Designing a minibinder against a Pseudomonas DUF1652 protein

The target is a DUF1652 domain-containing protein from Pseudomonas.

Target sequence: MKCMSLPRACELINIYFQPLAFEAALDAPQSLHACVFDPASGERLLTVLGIHCNTSPTLHDVKRIIRTIESDLQIVMPSVRSGALPATL

Starting binder sequence: MDDEEEKEEIFEILYKALPRRARELYKAMKEFGKDLSKEEIIDAIYNILEERFFYVFRLMDFDDEEIKELEKEVKKFVAKVVKEIEKLEQ

Every structure and outcome here is a computed prediction, and none has been confirmed by experiment.

The first design makes A17V and R20M in the binder's first helix, and it is predicted to bind far less favorably than the starting sequence. Before the change, A17 rests against target Y16, while R20 forms a salt bridge with target E70 and touches target L85. The variant cannot be placed reliably. Valine may crowd the tyrosine, and methionine cannot supply arginine's charge.

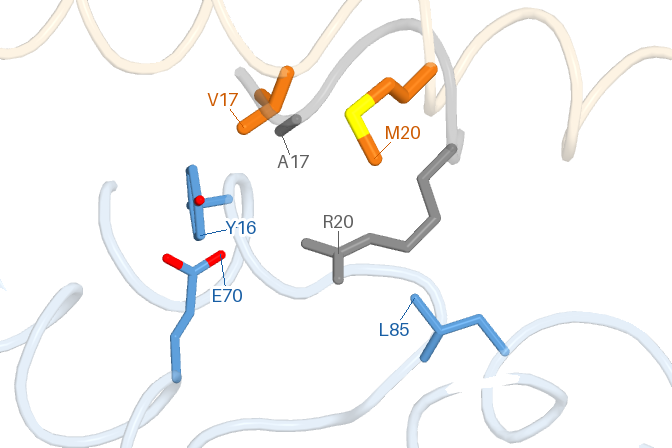
A17V and R20M overlaid on the earlier pose near target Y16, E70 and L85, with old side chains gray, new ones orange and target residues blue. These views use one predicted model apiece and draw its polar contacts as dashes; the text counts only contacts that most of the models share.

Next come E6T and L14T, which look like a large step backward in predicted binding, with no dependable pose. E6 pairs with target K2 and lies against target L59, and threonine is shorter and uncharged. L14 has no lasting target contact, so a polar residue there may instead disturb the binder's own packing.

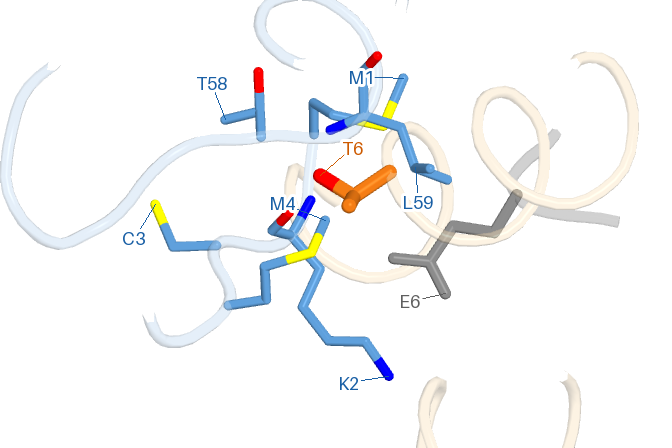
E6T overlaid on the earlier pose near target K2, M4 and L59.

The design with K27M and L59T is predicted to perform far worse than the running best. K27 only grazes target P86 and A87, but binder L59, in the second helix, lies against target R8, E11 and L12 and makes a backbone hydrogen bond to that arginine. The variant's position is uncertain, though shrinking this hydrophobic side chain is a plausible cause.

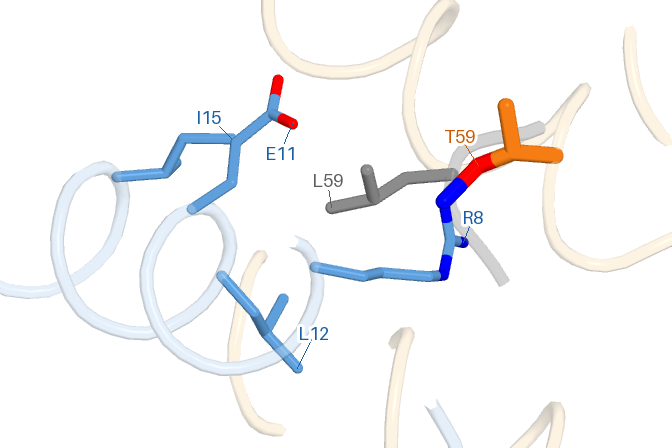
L59T beside target R8, E11, L12 and I15.

Together, I13E and A17W seem to hurt modelled binding badly, and no trustworthy arrangement emerges. I13 sits against target Y16 and K63, and A17 meets the same tyrosine. Glutamate could put a charge into a sheltered spot, while tryptophan probably needs much more room than alanine's site offers.

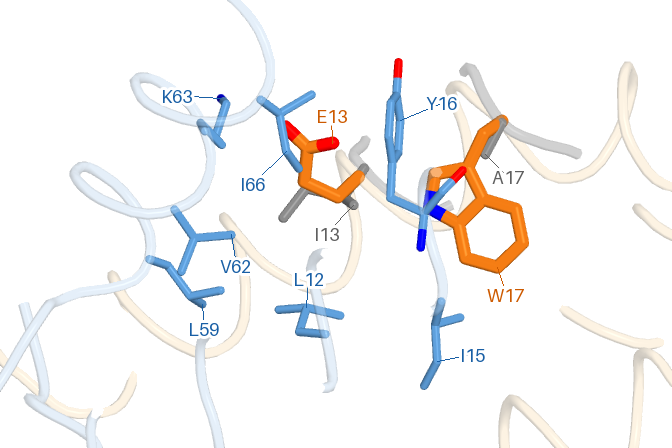
I13E and A17W overlaid on the earlier pose near target L12, Y16 and K63.

If you make L14N, Y55F and L59F, predicted binding drops sharply. Again the placement is unreliable. Y55 normally hydrogen-bonds to target E11 and touches target I15, and phenylalanine lacks the hydroxyl for that bond. A rigid ring at binder position 59 may fit poorly by target R8 and L12, and asparagine makes position 14 polar. Any of these could be responsible.

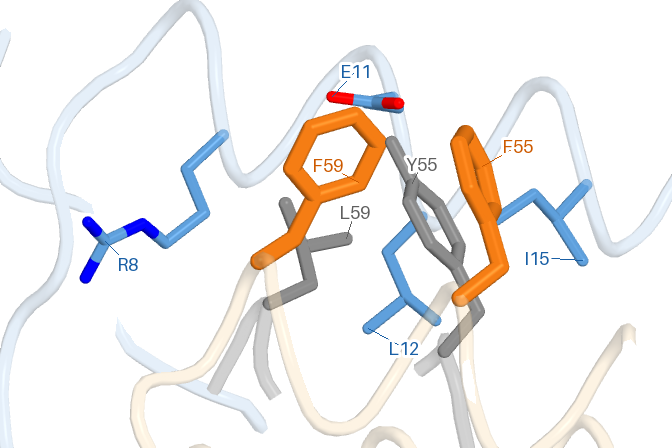
Y55F and L59F overlaid on the earlier pose near target R8, E11, L12 and I15.

With L14I and R21Q, computed binding improves greatly, and this becomes the running best. R21 simply lay against target Q18. Glutamine keeps that contact and adds hydrogen bonds to the backbone of target I15 and Y16, while I14 begins to brush target L12 and I15. Binder R20 trades its salt bridge for a hydrogen bond to the backbone of target Q18. An amide suits exposed backbone groups, which may explain the gain, although the two replacements are not tested separately.

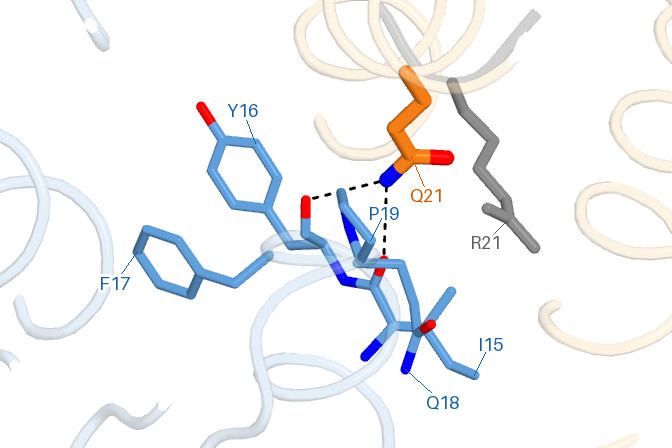
R21Q beside target I15, Y16 and Q18.

The design with D2Q and Q21V is predicted to bind less favorably than the running best. Q2, near the binder's N-terminus, gains only a glancing contact with target K2. V21 still touches target Q18, but its side chain cannot hydrogen-bond to the target backbone, and the pose shifts. This supports a role for the amide at position 21.

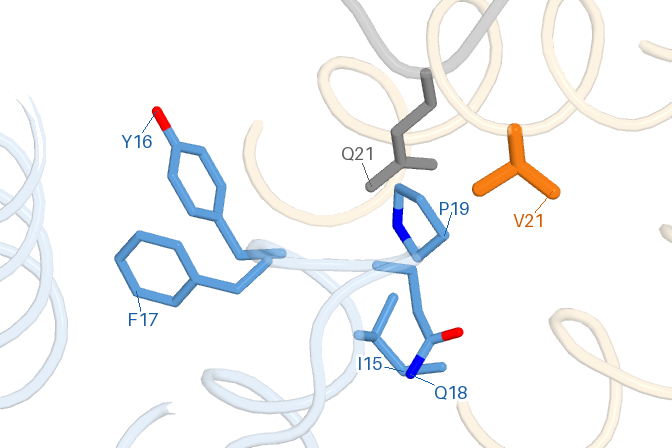
Q21V beside target I15, Y16 and Q18.

The K16E and L59M design looks like a wash in the prediction and is not kept. K16 only skims target Y16, whereas E16 forms a salt bridge with target R67. M59 preserves the backbone hydrogen bond to target R8 and the packing on target E11 and L12, so a flexible hydrophobic residue seems acceptable. Binder E12 loses its salt bridge with target K63, perhaps offsetting the new one.

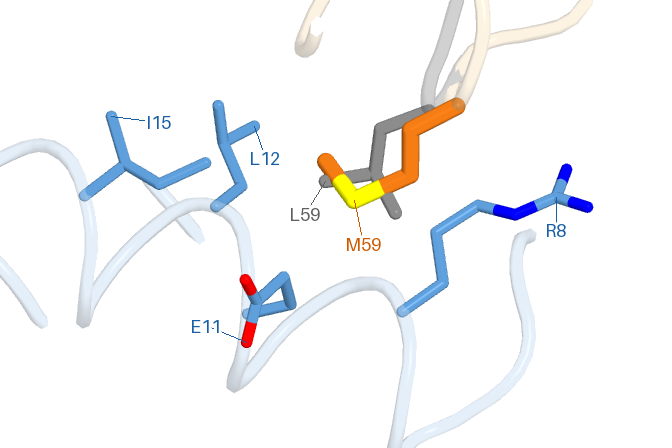
L59M beside target R8, E11 and L12.

With D2E and K16S, the binder is expected to perform on par with the running best, which stays in place. Neither acid at position 2 holds on to the target, and S16 picks up a contact with target L85. Position 16 apparently does not need its positive charge.

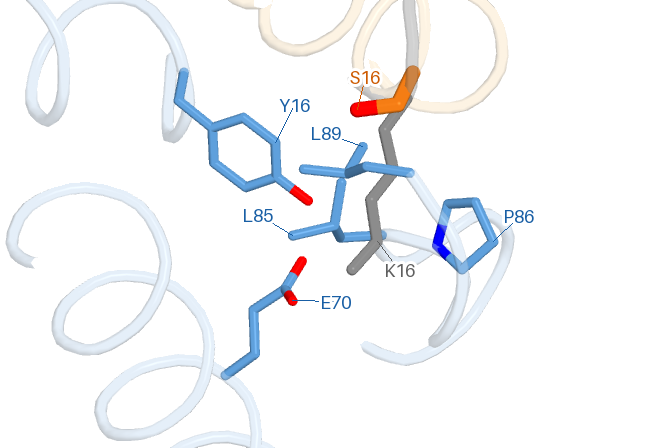
K16S near target Y16 and L85.

The pair A17L and R20H seems to damage predicted binding severely, leaving no credible pose. In the running best, R20 hydrogen-bonds to the backbone of target Y16 and Q18, which the shorter histidine may not reach. Leucine again adds bulk where A17 meets target Y16.

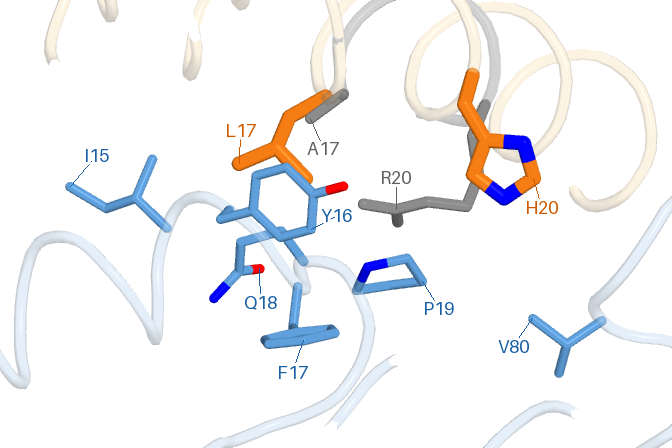
A17L and R20H overlaid on the earlier pose near target Y16, F17 and Q18.

Make E6A and I13V, and modelled binding falls steeply, with the binder's location left in doubt. E6 lies against target K2, and I13 against target K63. Both replacements shorten a contacting side chain, so lost packing is a reasonable guess, even though valine is only one carbon smaller than isoleucine.

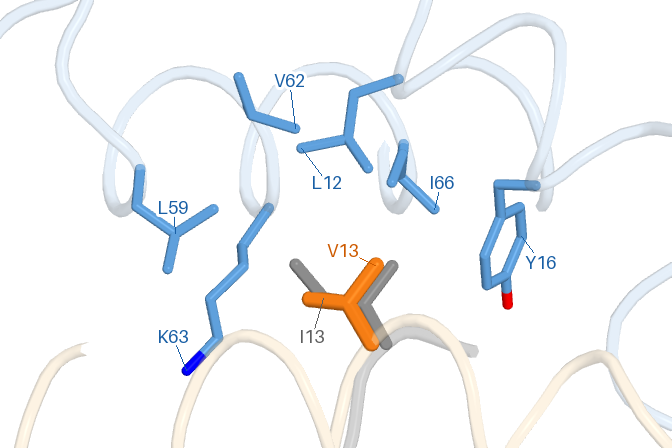
I13V near target L12, Y16 and K63.

For A17G, R20A and E24I, predicted binding deteriorates greatly. G17 keeps only a faint contact with target Y16. A20 touches target R81 but gives up arginine's hydrogen bonds to the target backbone, and I24 meets target P19 as the glutamate did. The losses at 17 and 20 are the likelier causes, and glycine may also loosen the helix.

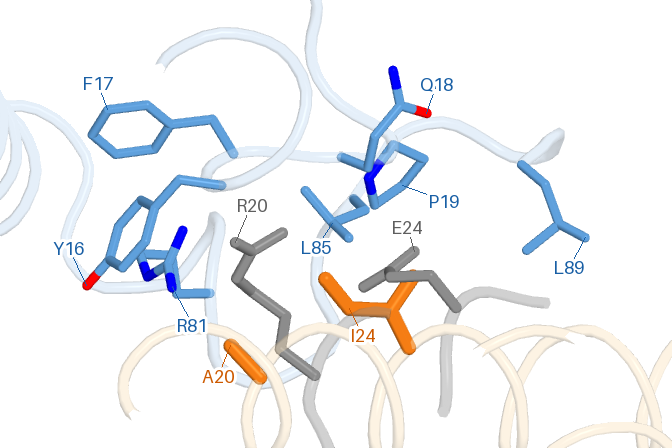
R20A and E24I near target Y16, Q18, P19 and R81.

The design with E24T and R52N is predicted to bind more favorably and becomes the running best. T24 stays against target P19, and N52, in the second helix, keeps arginine's contact with target I15 while releasing target Q18. Binder Q21 gains a hydrogen bond to the backbone of that glutamine, and binder E9 takes over from E12 in pairing with target K63. Shorter, neutral side chains may let the helices settle better.

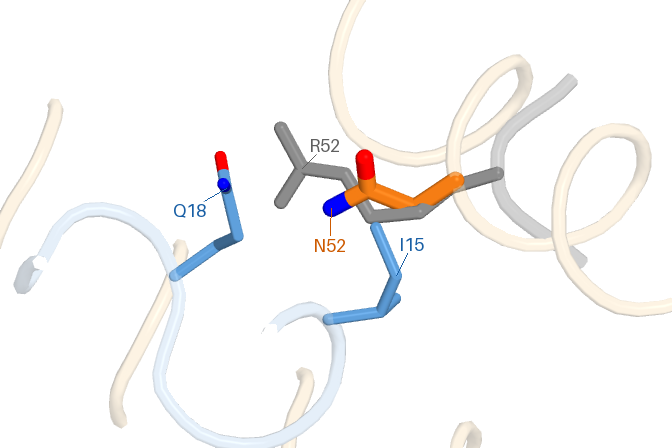
R52N beside target I15 and Q18.

E6Q with D61P looks like a major setback in computed binding. Q6 lies more fully against target K2 and L59 than the glutamate does. However, P61, in the loop after the second helix, loses aspartate's salt bridge with target R8 and makes no stable contact in return. That loss, or proline's constraint on the backbone, seems the likelier cause.

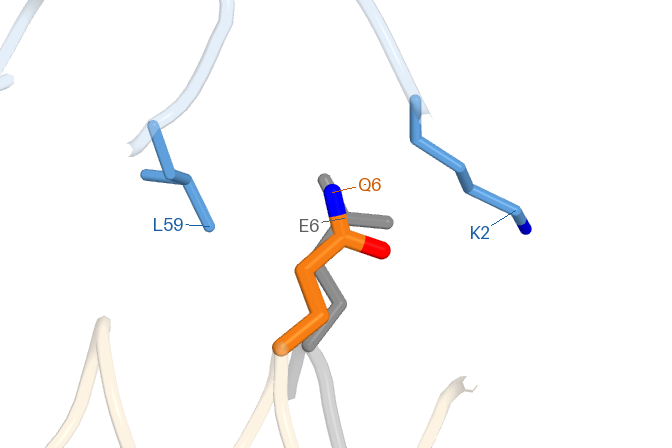
E6Q beside target K2 and L59.

The design carrying K27G and D61Y is predicted to perform worse than the running best. Position 27 goes from no lasting contact to a slight touch on target L85. Y61 hydrogen-bonds to target R8 and lies against it, but offers no negative charge. Both replacements of D61 thus suggest that this arginine prefers an acidic partner, though glycine in the first helix may contribute here.

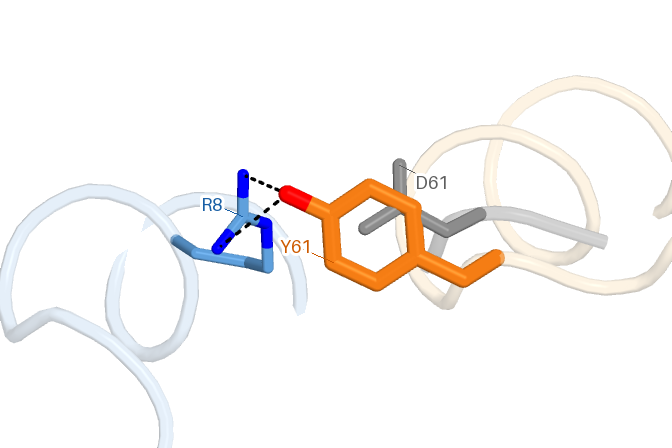
D61Y beside target R8.

D3E, T24A and D43E together seem not to matter for predicted binding, and they are not carried forward. Position 3 loses a marginal contact with target K2, and position 43 stays off the target. A24 still meets target P19, so threonine's hydroxyl appears dispensable.

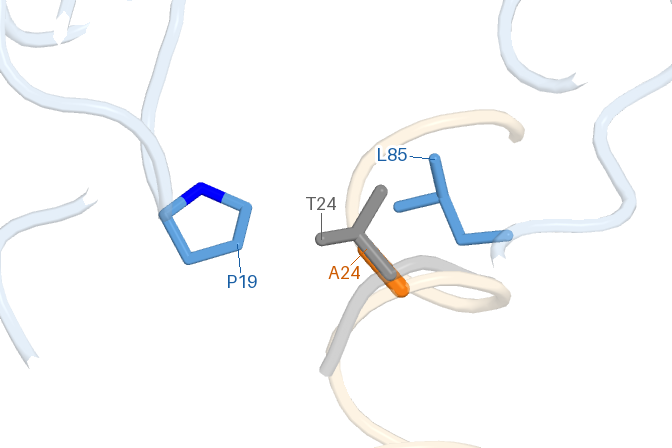
T24A near target P19 and L85.

If you make E6Y, L25N and M60F, predicted binding goes up, giving a new running best. Y6 lies against target K2 and L59, which the glutamate only brushed. F60, in the second helix, keeps methionine's contacts with target M4 and R8 and also reaches target L12. N25 touches target P19 as leucine did. Binder I13 and I14 now pack against target L12 too, although binder L59 loses it. The rings plausibly cover more hydrophobic surface, but no single replacement can take the credit.

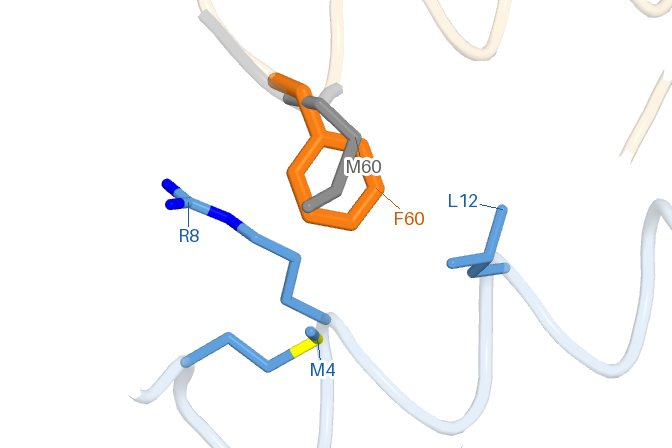
M60F beside target M4, R8 and L12.

With K16P, A17G and E50V, modelled binding deteriorates sharply. Position 50 stays away from the target, and P16 gains only light contacts with target Y16 and T88. G17 loses most of alanine's contact with that tyrosine, and binder I14 lets go of target I15. Proline next to glycine probably destabilizes the first helix where it meets the target.

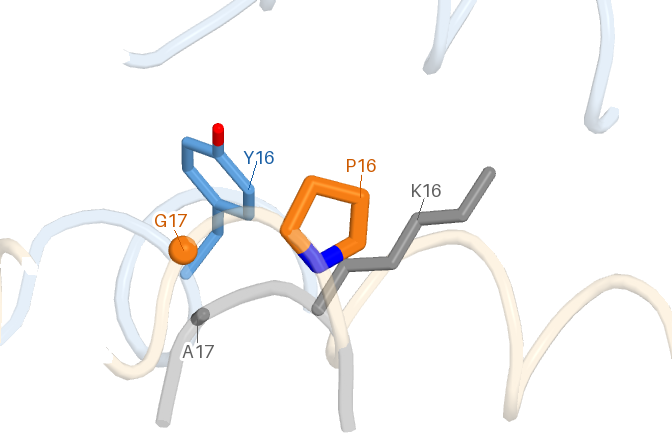
K16P and A17G beside target Y16.

The best design overall carries E6Y, L14I, R21Q, E24T, L25N, R52N and M60F. It is predicted to bind far better than the start, and its interface is modelled with confidence.

Final binder sequence: MDDEEYKEEIFEIIYKALPRQARTNYKAMKEFGKDLSKEEIIDAIYNILEENFFYVFRLFDFDDEEIKELEKEVKKFVAKVVKEIEKLEQ

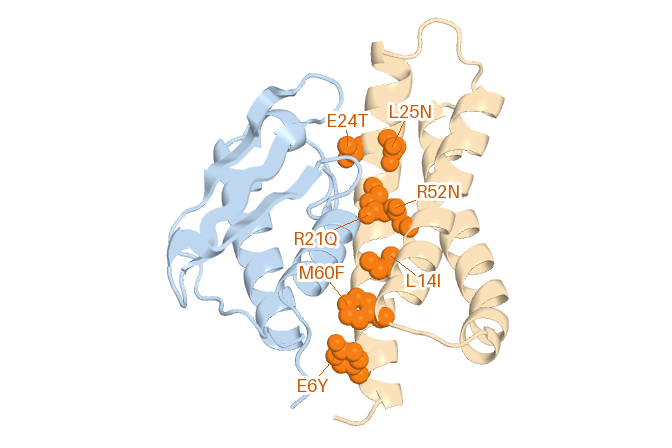
The final complex, with the target pale blue, the binder pale orange and side chains that differ from the start as orange spheres.

The predictions favor a binder that covers target M4, L12, I15, Y16 and L59 with closely fitting hydrophobic side chains. Binder I10, I13, I14 and V56 supply much of this surface, with aromatic rings at 6 and 60 and leucine or methionine at 59. Alanine appears to suit position 17, opposite target Y16: every larger or smaller residue tried there fares badly, though always alongside other replacements.

Around that core, the predictions favor specific polar partners. Binder R20 and Q21 hydrogen-bond to the target backbone from I15 to Q18, Y55 bonds to target E11, and the acids E9 and D61 pair with target K63 and R8. Compact, neutral residues do well at binder positions 24 and 52, while position 16 tolerates lysine, glutamate or serine.

The changes to avoid, as far as these combined replacements show, are removing the hydrogen-bonding groups at 20, 21 and 55 or the acid at 61, shrinking or charging I13, putting threonine or phenylalanine at 59, making position 14 polar, and placing glycine or proline in the first helix.